# Nanobody design against the SufBD protein PH0883

The target is the iron-sulfur cluster assembly SufBD family protein PH0883 from Pyrococcus horikoshii.

Target sequence: MLLNGEDGSMTIKINHVKEYEALVEIYKKEGLDTSLFGNRIAAIIISGDKIIGLNSVPGVKIRGEEVENGVKADIEIADNVKLPFPIHLCTGYLRSEGYQKVIFNIKIGKNSIVKFTSHCIFPYAKDFSHEALTSIKVGENSWVSYEDEHIHGEGVRMISKTEIELNKNARYTGKFSLTKHRAKELKLEMIANLGERSVLELESKVKAVKDDSVEVREVAYLKGAYSRANLKSTVIAFDEARANVVNEAYGFGDYAKGHVECHEIVKGNADVQTVPLLRVKNDKAELTHEASIGRINEAQLMQLMAKGLTDEEATELIIRGLLGEY

Starting nanobody, numbered sequentially: EVQLVESGGGLVQPGGSLTLSCAASGFTFSSYALAWYRQAPGKKRELVAGITSGGSTVYMDSVKGRFTISRDNAKNSVYLQMNSLRAEDTAVYYCAAKLWYRGSYDYWGQGTLVTVSS

This is the structural model for those sequences.
């Protein structure tokens, strides 16, 4: 079924009102922004293989198609659009088991400024596989921000692949966060192609615990002259978790500048590997890498606990010290 | 079945000494961090002393120099030597064990009462 959001109001299918309300309550419980469900917010709200909310605003056209096991959506932002509110992408799955595939094709016109706030909401998942394919094309002189925070149950297997194309003078800032809930099995891949004078900033934060398995791959192709990329990955791994992070930057354009930053915090028997891959293909390009690995010490942790801190408080204090955050 | 059994509590005069013992069974003792906690009536449970799986020791400030924690991995036991006891040391003392990298204690004993009184 193909749905088009062409008016300025949120569309709720009658048979999905309870599911829509359940998502709002989960946002409230988890401290996420419930104003994203407001009438002035361009949005697509997905639960399982159903579109349960769809709203367009002037300058933003969202078309959704319900397909077997998921949703395919096309999101188009016109030229010269400067939105005062974020575009809301909500991907929910409220059952404990199953499979979901979501495909987003996002195209931003020229001279536009837009923010996306994305949430994947899988709080009850015990045996659930999620596949996300996202294509983002950013027109000339446009500035896009994309923030993605996830809420997962104990049994999510997630594969997410994102391709980003930045035209001349385009800017993209992306943030991914899965630190408050179980990663279990997570594979993230982000590949970006940068045009002339474009700027890419990607930041990912993942916490892996128990027997979690996390793979992160972020790739920047700095093809245009004066293109710039910053890739930052932070992995916190406890228990027996495993994480593999590969950050790649390829310098093709004159005066292209790339920086890759990897930070690891390990507690217990967790195993984290980071691999920077930097290829300078132009004498005038510059690529740099920074990495830090911190390991939480048992005696230090117990010393803080003897001063009255809980294990969680002591652990958080040590992590903030190792990351240099105050 | 996992068990932590405390012993050695009792009534003692100020300035006296007691040795608390905690015998463990049902888990791989040498892999765990051990701790003694205490709780006085109407107060929150507080960590008194801890010993890492590797044998490093920590103490709350008010007991440093007076209490000594030790472990014997061959006997699956942890001890708390309490010297120069004061009235404020009166409490129920609990033995606890956890894998150090986990956020909560896996096992707790039932407690042994220590009373310091004239």
């Amino acid at each position: 079924m193909l749905l088009n959001g062409e008016d300025g109001s949120m569309t709720i299918k009658i048979n999905h009102v309870k599911e829509y309300e359940a998502l709002v309550e989960i946002y409230k419980k988890e401290g996420l922004d419930t104003s994203l469900f407001g009438n002035r917010i361009a949005a697509i709200i997905i639960s399982g293989d159903k579109i349960i909310g769809l709203n367009s605003v002037p300058g933003v056209k969202i078309r959704g198609e319900e397909v077997e096991n998921g949703v395919k959506a096309d999101i188009e932002i016109a030229d010269n659009v400067k939105l005062p509110f974020p575009i809301h992408l909500c991907t929910g799955y409220l059952r404990s088991e199953g499979y979901q595939k979501v495909i987003f094709n996002i195209k931003i016109g020229k001279n536009s400024i837009v923010k996306f706030t994305s949430h994947c909401i899988f709080p009850y998942a015990k045996d659930f596989s999620h596949e996300a394919l996202t294509s983002i094309k950013v027109g000339e002189n446009s500035w896009v921000s994309y923030e993605d925070e996830h809420i997962h149950g104990e049994g999510v297997r997630m594969i997410s692949k994102t391709e980003i194309e930045l035209n001349k003078n385009a800017r993209y800032t992306g943030k991914f966060s899965l630190t408050k809930h179980r990663a279990k099995e997570l594979k993230l891949e982000m590949i970006a192609n940068l045009g002339e004078r474009s700027v890419l900033e990607l930041e990912s934060k993942v916490k892996a615990v128990k027997d979690d398995s996390v793979e992160v791959r972020e790739v920047a192709y700095l093809k245009g002259a004066y293109s710039r990329a910053n890739l930052k990955s932070t992995v916190i791994a406890f228990d027996e978790a495993r994480a593999n992070v590969v950050n790649e930057a390829y310098g093709f354009g004159d005066y292209a500048k790339g920086h890759v930053e990897c930070h690891e915090i390990v507690k217990g028997n967790a195993d984290v590997q980071t691999v920077p891959l930097l290829r300078v293909k132009n004498d005038k390009a510059e690529l740099t890498h920074e990495a830090s690995i911190g390991r939480i010490n048992e005696a230090q942790l117990m010393q803080l606990m003897a001063k009255g801190l809980t294990d969680e408080e002591a652990t958080e204090l040590i992590i903030r010290g190792l990351l240099g955050e105050y | 079945e996992v068990q932590l059994v405390e012993s050695g509590g009792g009534l003692v005069q100020p300035g006296g000494s007691l040795t608390l013992s905690c015998a463990a069974s049902g888990f791989t003792f040498s892999s765990y961090a051990l701790a003694w906690y205490r709780q006085a009536p109407g107060k929150k449970r507080e960590l008194v002393a801890g010993i890492t799986s590797g044998g490093s020791t920590v103490y709350m400030d008010s007991v440093k120099g007076r209490f000594t924690i030790s472990r014997d991995n061959a006997k699956n036991s942890v001890y708390l030597q309490m010297n120069s006891l004061r009235a404020e040391d009166t409490a129920v003392y609990y033995c606890a064990a956890k894998l150090w990298y986990r956020g909560s204690y896996d096992y707790w004993g039932q407690g042994t009462l220590v009373t310091v009184s004239s």

All structures and binding outcomes here come from computation, not experiment.

## 1. Positions 35 and 105

With glycine in place of Ala35 in CDR1 and tryptophan in place of Tyr105 in CDR3, the nanobody is a better predicted binder. This mutant becomes the template, the best design so far. Trp105 keeps tyrosine's contact with target Met305 and may cover that nonpolar side chain better. Gly35 makes no lasting contact, but nearby Ala33 now meets target Met302, so either change could be responsible.

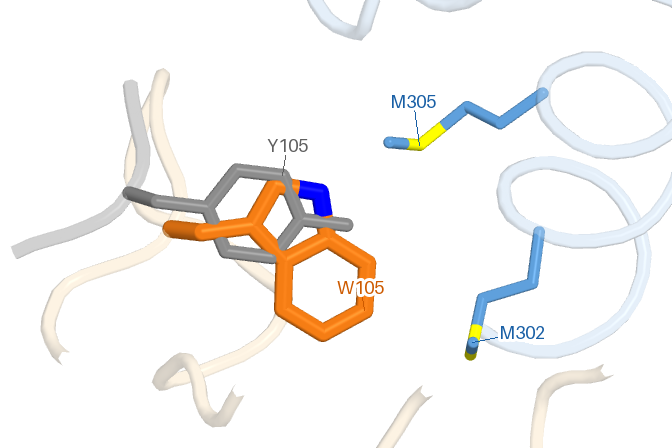
Tryptophan (orange) in place of Tyr105 (gray), with target Met302 and Met305 (blue). Throughout, dashed lines are the polar contacts of just the one model drawn; the text goes by what most predictions agree on, which may be fewer bonds.

## 2. Positions 58, 102 and 103

Isoleucine in place of Val58, histidine in place of Arg102 and arginine in place of Gly103 leave the score about level, so the template stays. In CDR2, Ile58 loses valine's contact with target Ala306. In CDR3, His102 remains peripheral, while Arg103 brings like charge near target Lys207. These apparent drawbacks do not explain the tie.

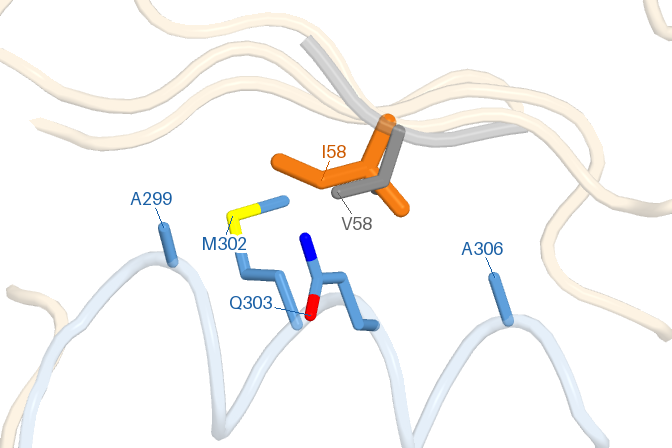
Isoleucine in place of Val58, with target Ala299, Met302, Gln303 and Ala306.

## 3. Positions 56 and 61

A mutant with threonine in place of Ser56 and glutamate in place of Asp61 is a comparable predicted binder and is set aside. Thr56 in CDR2 settles against target Ala299, while framework position 61 loses its salt bridge to target Lys307. Gain and loss may cancel.

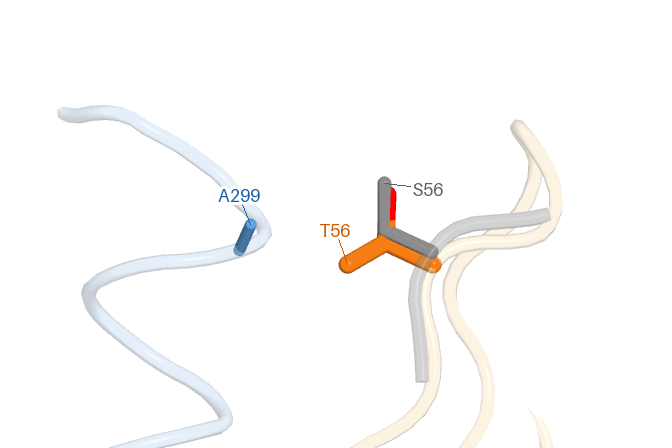
Threonine in place of Ser56, with target Ala299.

## 4. Positions 56, 103 and 104

Threonine in place of Ser56, proline in place of Gly103 and glycine in place of Ser104 prove superior by the score, and all enter the template. Thr56 again meets target Ala299, Pro103 rests against target Glu312, and Gly104 gains a backbone hydrogen bond to target Asp311. Rigid proline beside flexible glycine may suit this part of CDR3, though no change is isolated.

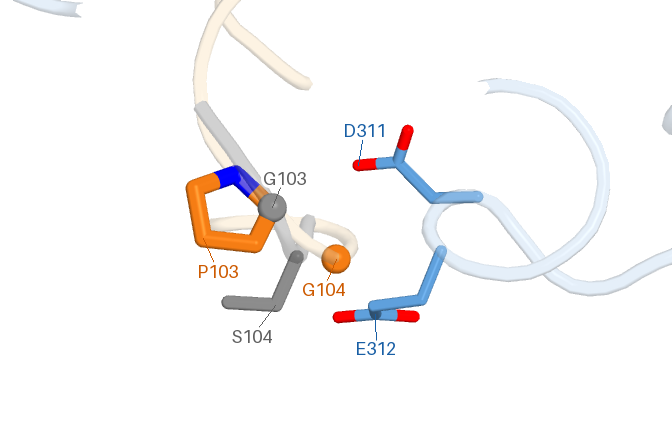
Proline in place of Gly103 and glycine in place of Ser104, with target Asp311 and Glu312.

## 5. Position 101

Histidine in place of Tyr101 in CDR3 gives a poorer predicted binder. Tyrosine lies against target Lys267 and Gly268, whereas the smaller ring only grazes that lysine.

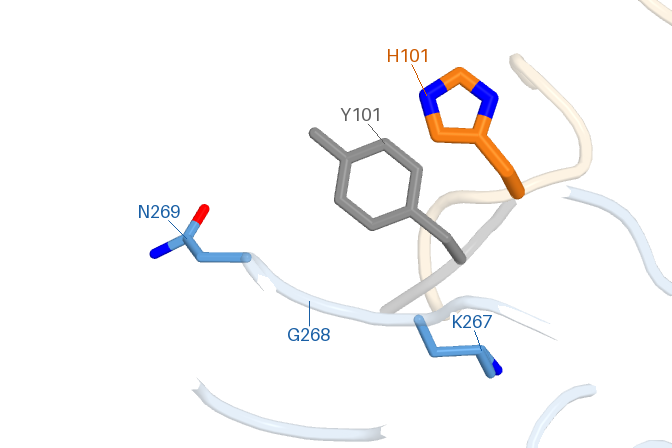
Histidine in place of Tyr101, with target Lys267, Gly268 and Asn269.

## 6. Position 101 again

Phenylalanine in place of Tyr101 is inferior by the score, so tyrosine stays. The new ring still contacts target Lys267 and Gly268. This suggests that the hydroxyl, absent from both replacements, matters, although the template's contacts do not show why.

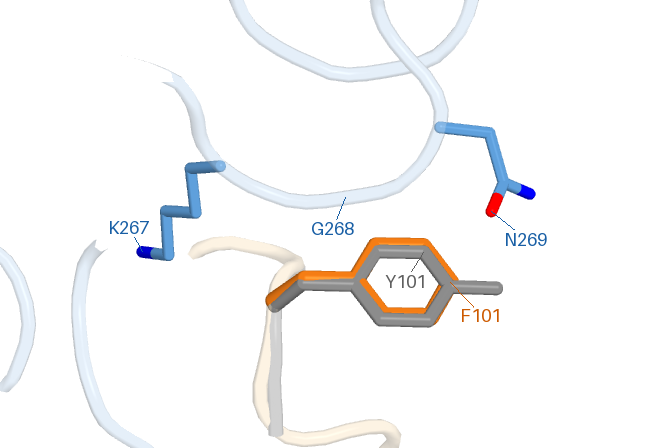
Phenylalanine in place of Tyr101, with target Lys267, Gly268 and Asn269.

## 7. Position 33

With serine in place of Ala33 in CDR1, predicted binding is about the same, and the template stands. Ser33 keeps the contact with target Met302 and hydrogen-bonds to target Glu298, while binder Tyr59 gains a backbone hydrogen bond to target Gln303. Such bonds may merely repay the cost of displacing water.

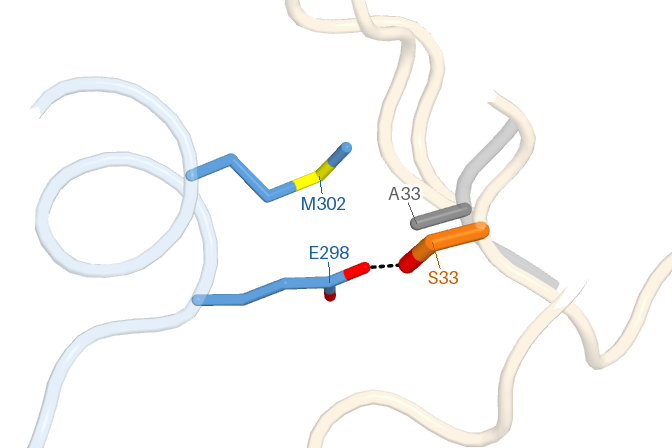
Serine in place of Ala33, with target Glu298 and Met302.

## 8. Positions 100, 103 and 104

Phenylalanine in place of Trp100, glycine in place of Pro103 and serine in place of Gly104 make a poorer predicted binder, which is dropped. Tryptophan spans target Lys267, Ile296 and Glu298, but phenylalanine reaches only the last. The two reversions give up the packing against target Glu312 and the backbone bond to target Asp311. Any of these losses could contribute.

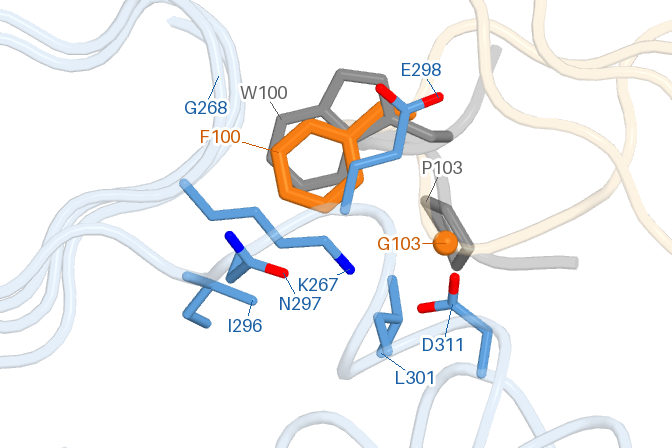
Phenylalanine in place of Trp100 and glycine in place of Pro103, with target residues including Lys267, Ile296, Glu298 and Asp311.

## 9. Positions 33, 53 and 64

Combining serine in place of Ala33, arginine in place of Ser53 and glutamate in place of Lys64 is slightly superior by the score and gives the new template. Arg53 in CDR2 keeps the backbone bond to target Glu298 and adds packing and a salt bridge, while Ser33 hydrogen-bonds to the same glutamate. Framework Glu64 removes a positive charge near target Lys307. Binder Tyr101 also gains contact with target Asp239 and a hydrogen bond to target Glu240. Better charge matching plausibly helps, but the credit cannot be divided.

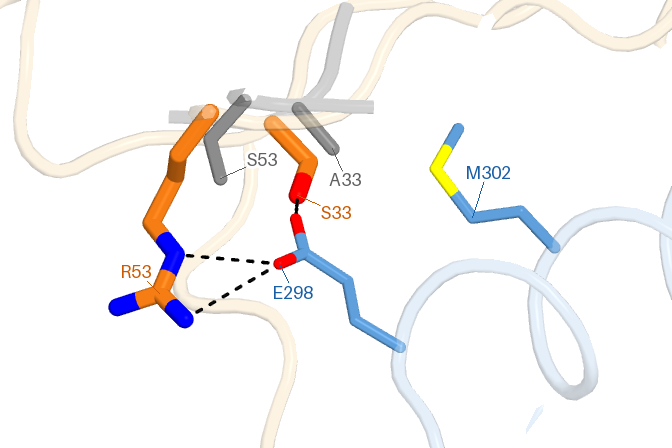
Arginine in place of Ser53 and serine in place of Ala33, with target Glu298 and Met302.

## 10. Positions 33 and 53

Threonine in place of Ser33 with serine in place of Arg53 roughly ties the template and is not kept. Thr33 adds contact with target Met302, perhaps offsetting the lost salt bridge to target Glu298.

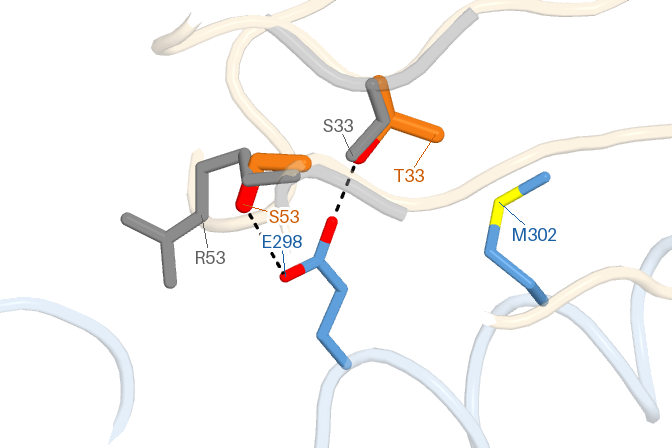
Threonine in place of Ser33 and serine in place of Arg53, with target Glu298 and Met302.

## 11. Positions 31 and 33

Lysine in place of Ser31 and alanine in place of Ser33 yield a similar predicted binder, leaving the template unchanged. Neither residue at CDR1 position 31 engages the target steadily. Ala33 trades the hydrogen bond to target Glu298 for contact with target Met302, apparently an even exchange.

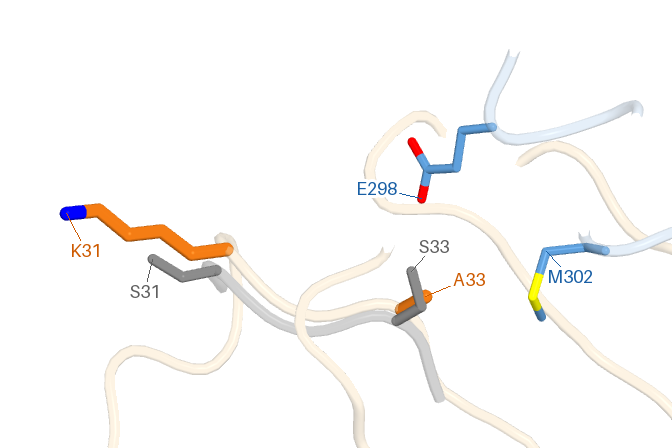
Alanine in place of Ser33 and lysine in place of Ser31, with target Glu298 and Met302.

## 12. Position 34

Phenylalanine in place of Leu34 in CDR1 hardly moves the score and is not adopted. Both residues only brush target Met302. Binder Tyr101 loses its contacts with target Asp239 and Glu240, suggesting that these contribute little.

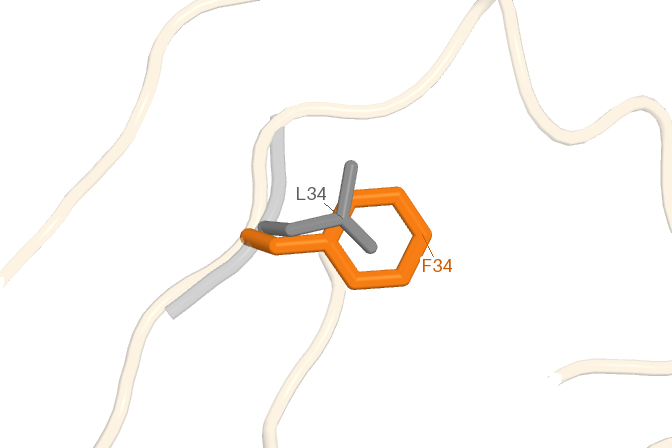
Phenylalanine in place of Leu34, with no target residue near enough to show.

## 13. Position 33 again

Threonine in place of Ser33, this time alone, makes a slightly better predicted binder and joins the template. It keeps the hydrogen bond to target Glu298 and also touches target Met302. Having both a hydroxyl and a methyl group probably lets it serve both neighbours.

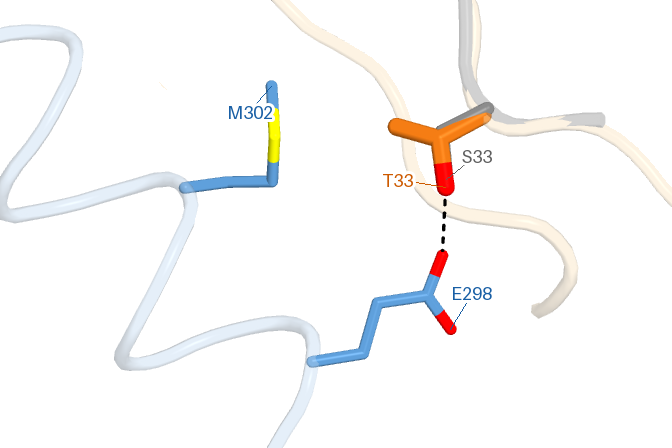
Threonine in place of Ser33, with target Glu298 and Met302.

## 14. Position 99

Isoleucine in place of Leu99 is superior by the score and is carried forward. Neither residue has a lasting target contact, but binder Tyr101 gains a backbone hydrogen bond to target Lys267. The beta-branched side chain may act indirectly by shaping CDR3.

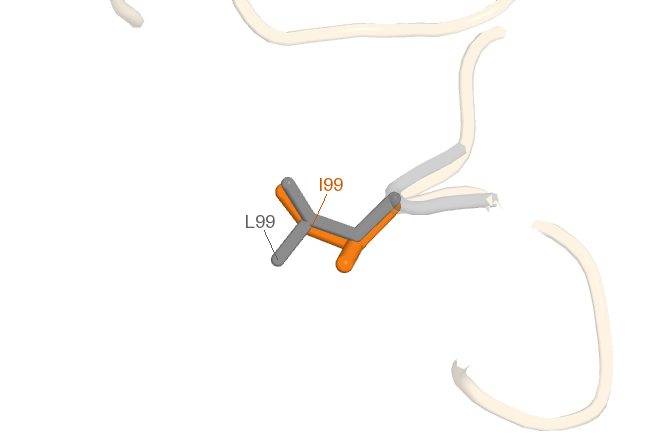
Isoleucine in place of Leu99, with no target residue near enough to show.

## 15. Positions 33 and 52

Serine in place of Thr33 and leucine in place of Thr52 produce a far poorer predicted binder, and the template stays. Leu52 in CDR2 adds contact with target Met302, but binder residues 33 and 53 both lose their hold on target Glu298. Since serine at 33 is only slightly inferior in mutant 13's comparison, the bulkier leucine may be crowding this site, though it is not tested alone.

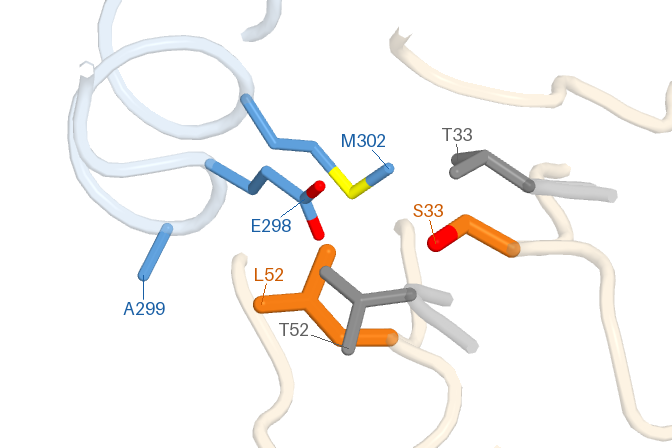
Leucine in place of Thr52 and serine in place of Thr33, with target Glu298, Ala299 and Met302.

## What the predictions favor

The best design is mutant 14, a far better predicted binder than the starting nanobody, with an interface modelled at moderate confidence.

Final sequence: EVQLVESGGGLVQPGGSLTLSCAASGFTFSSYTLGWYRQAPGKKRELVAGITRGGTTVYMDSVEGRFTISRDNAKNSVYLQMNSLRAEDTAVYYCAAKIWYRPGWDYWGQGTLVTVSS

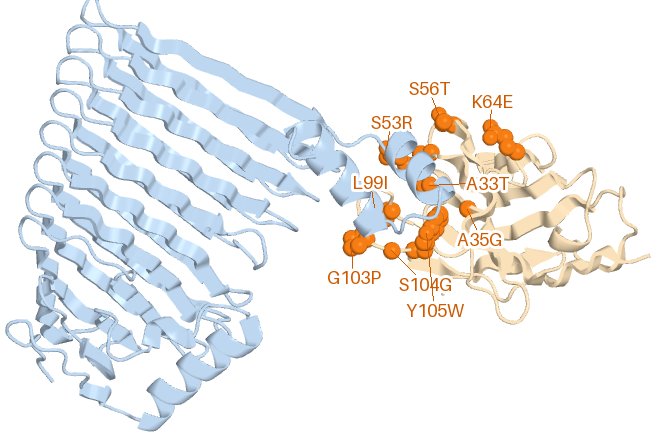
The final complex, with the target pale blue, the binder pale orange and changed side chains as orange spheres.

The predictions favor a binder that surrounds target Glu298 with polar partners: threonine at 33 and arginine at 53, beside a compact Thr52. Along the same helix, binder Leu47, Thr56, Val58 and Trp105 cover the nonpolar surface of target Ala299, Met302, Met305 and Ala306. Binder Asp61 and Lys98 supply opposite charges to target Lys307 and Asp311.

In CDR3, the predictions prefer isoleucine at 99, the large rings of Trp100 and Tyr101 against target Lys267, and proline and glycine at 103 and 104. They disfavor histidine or phenylalanine at 101 and, on the evidence of combined changes, a smaller ring at 100 or extra bulk at 52.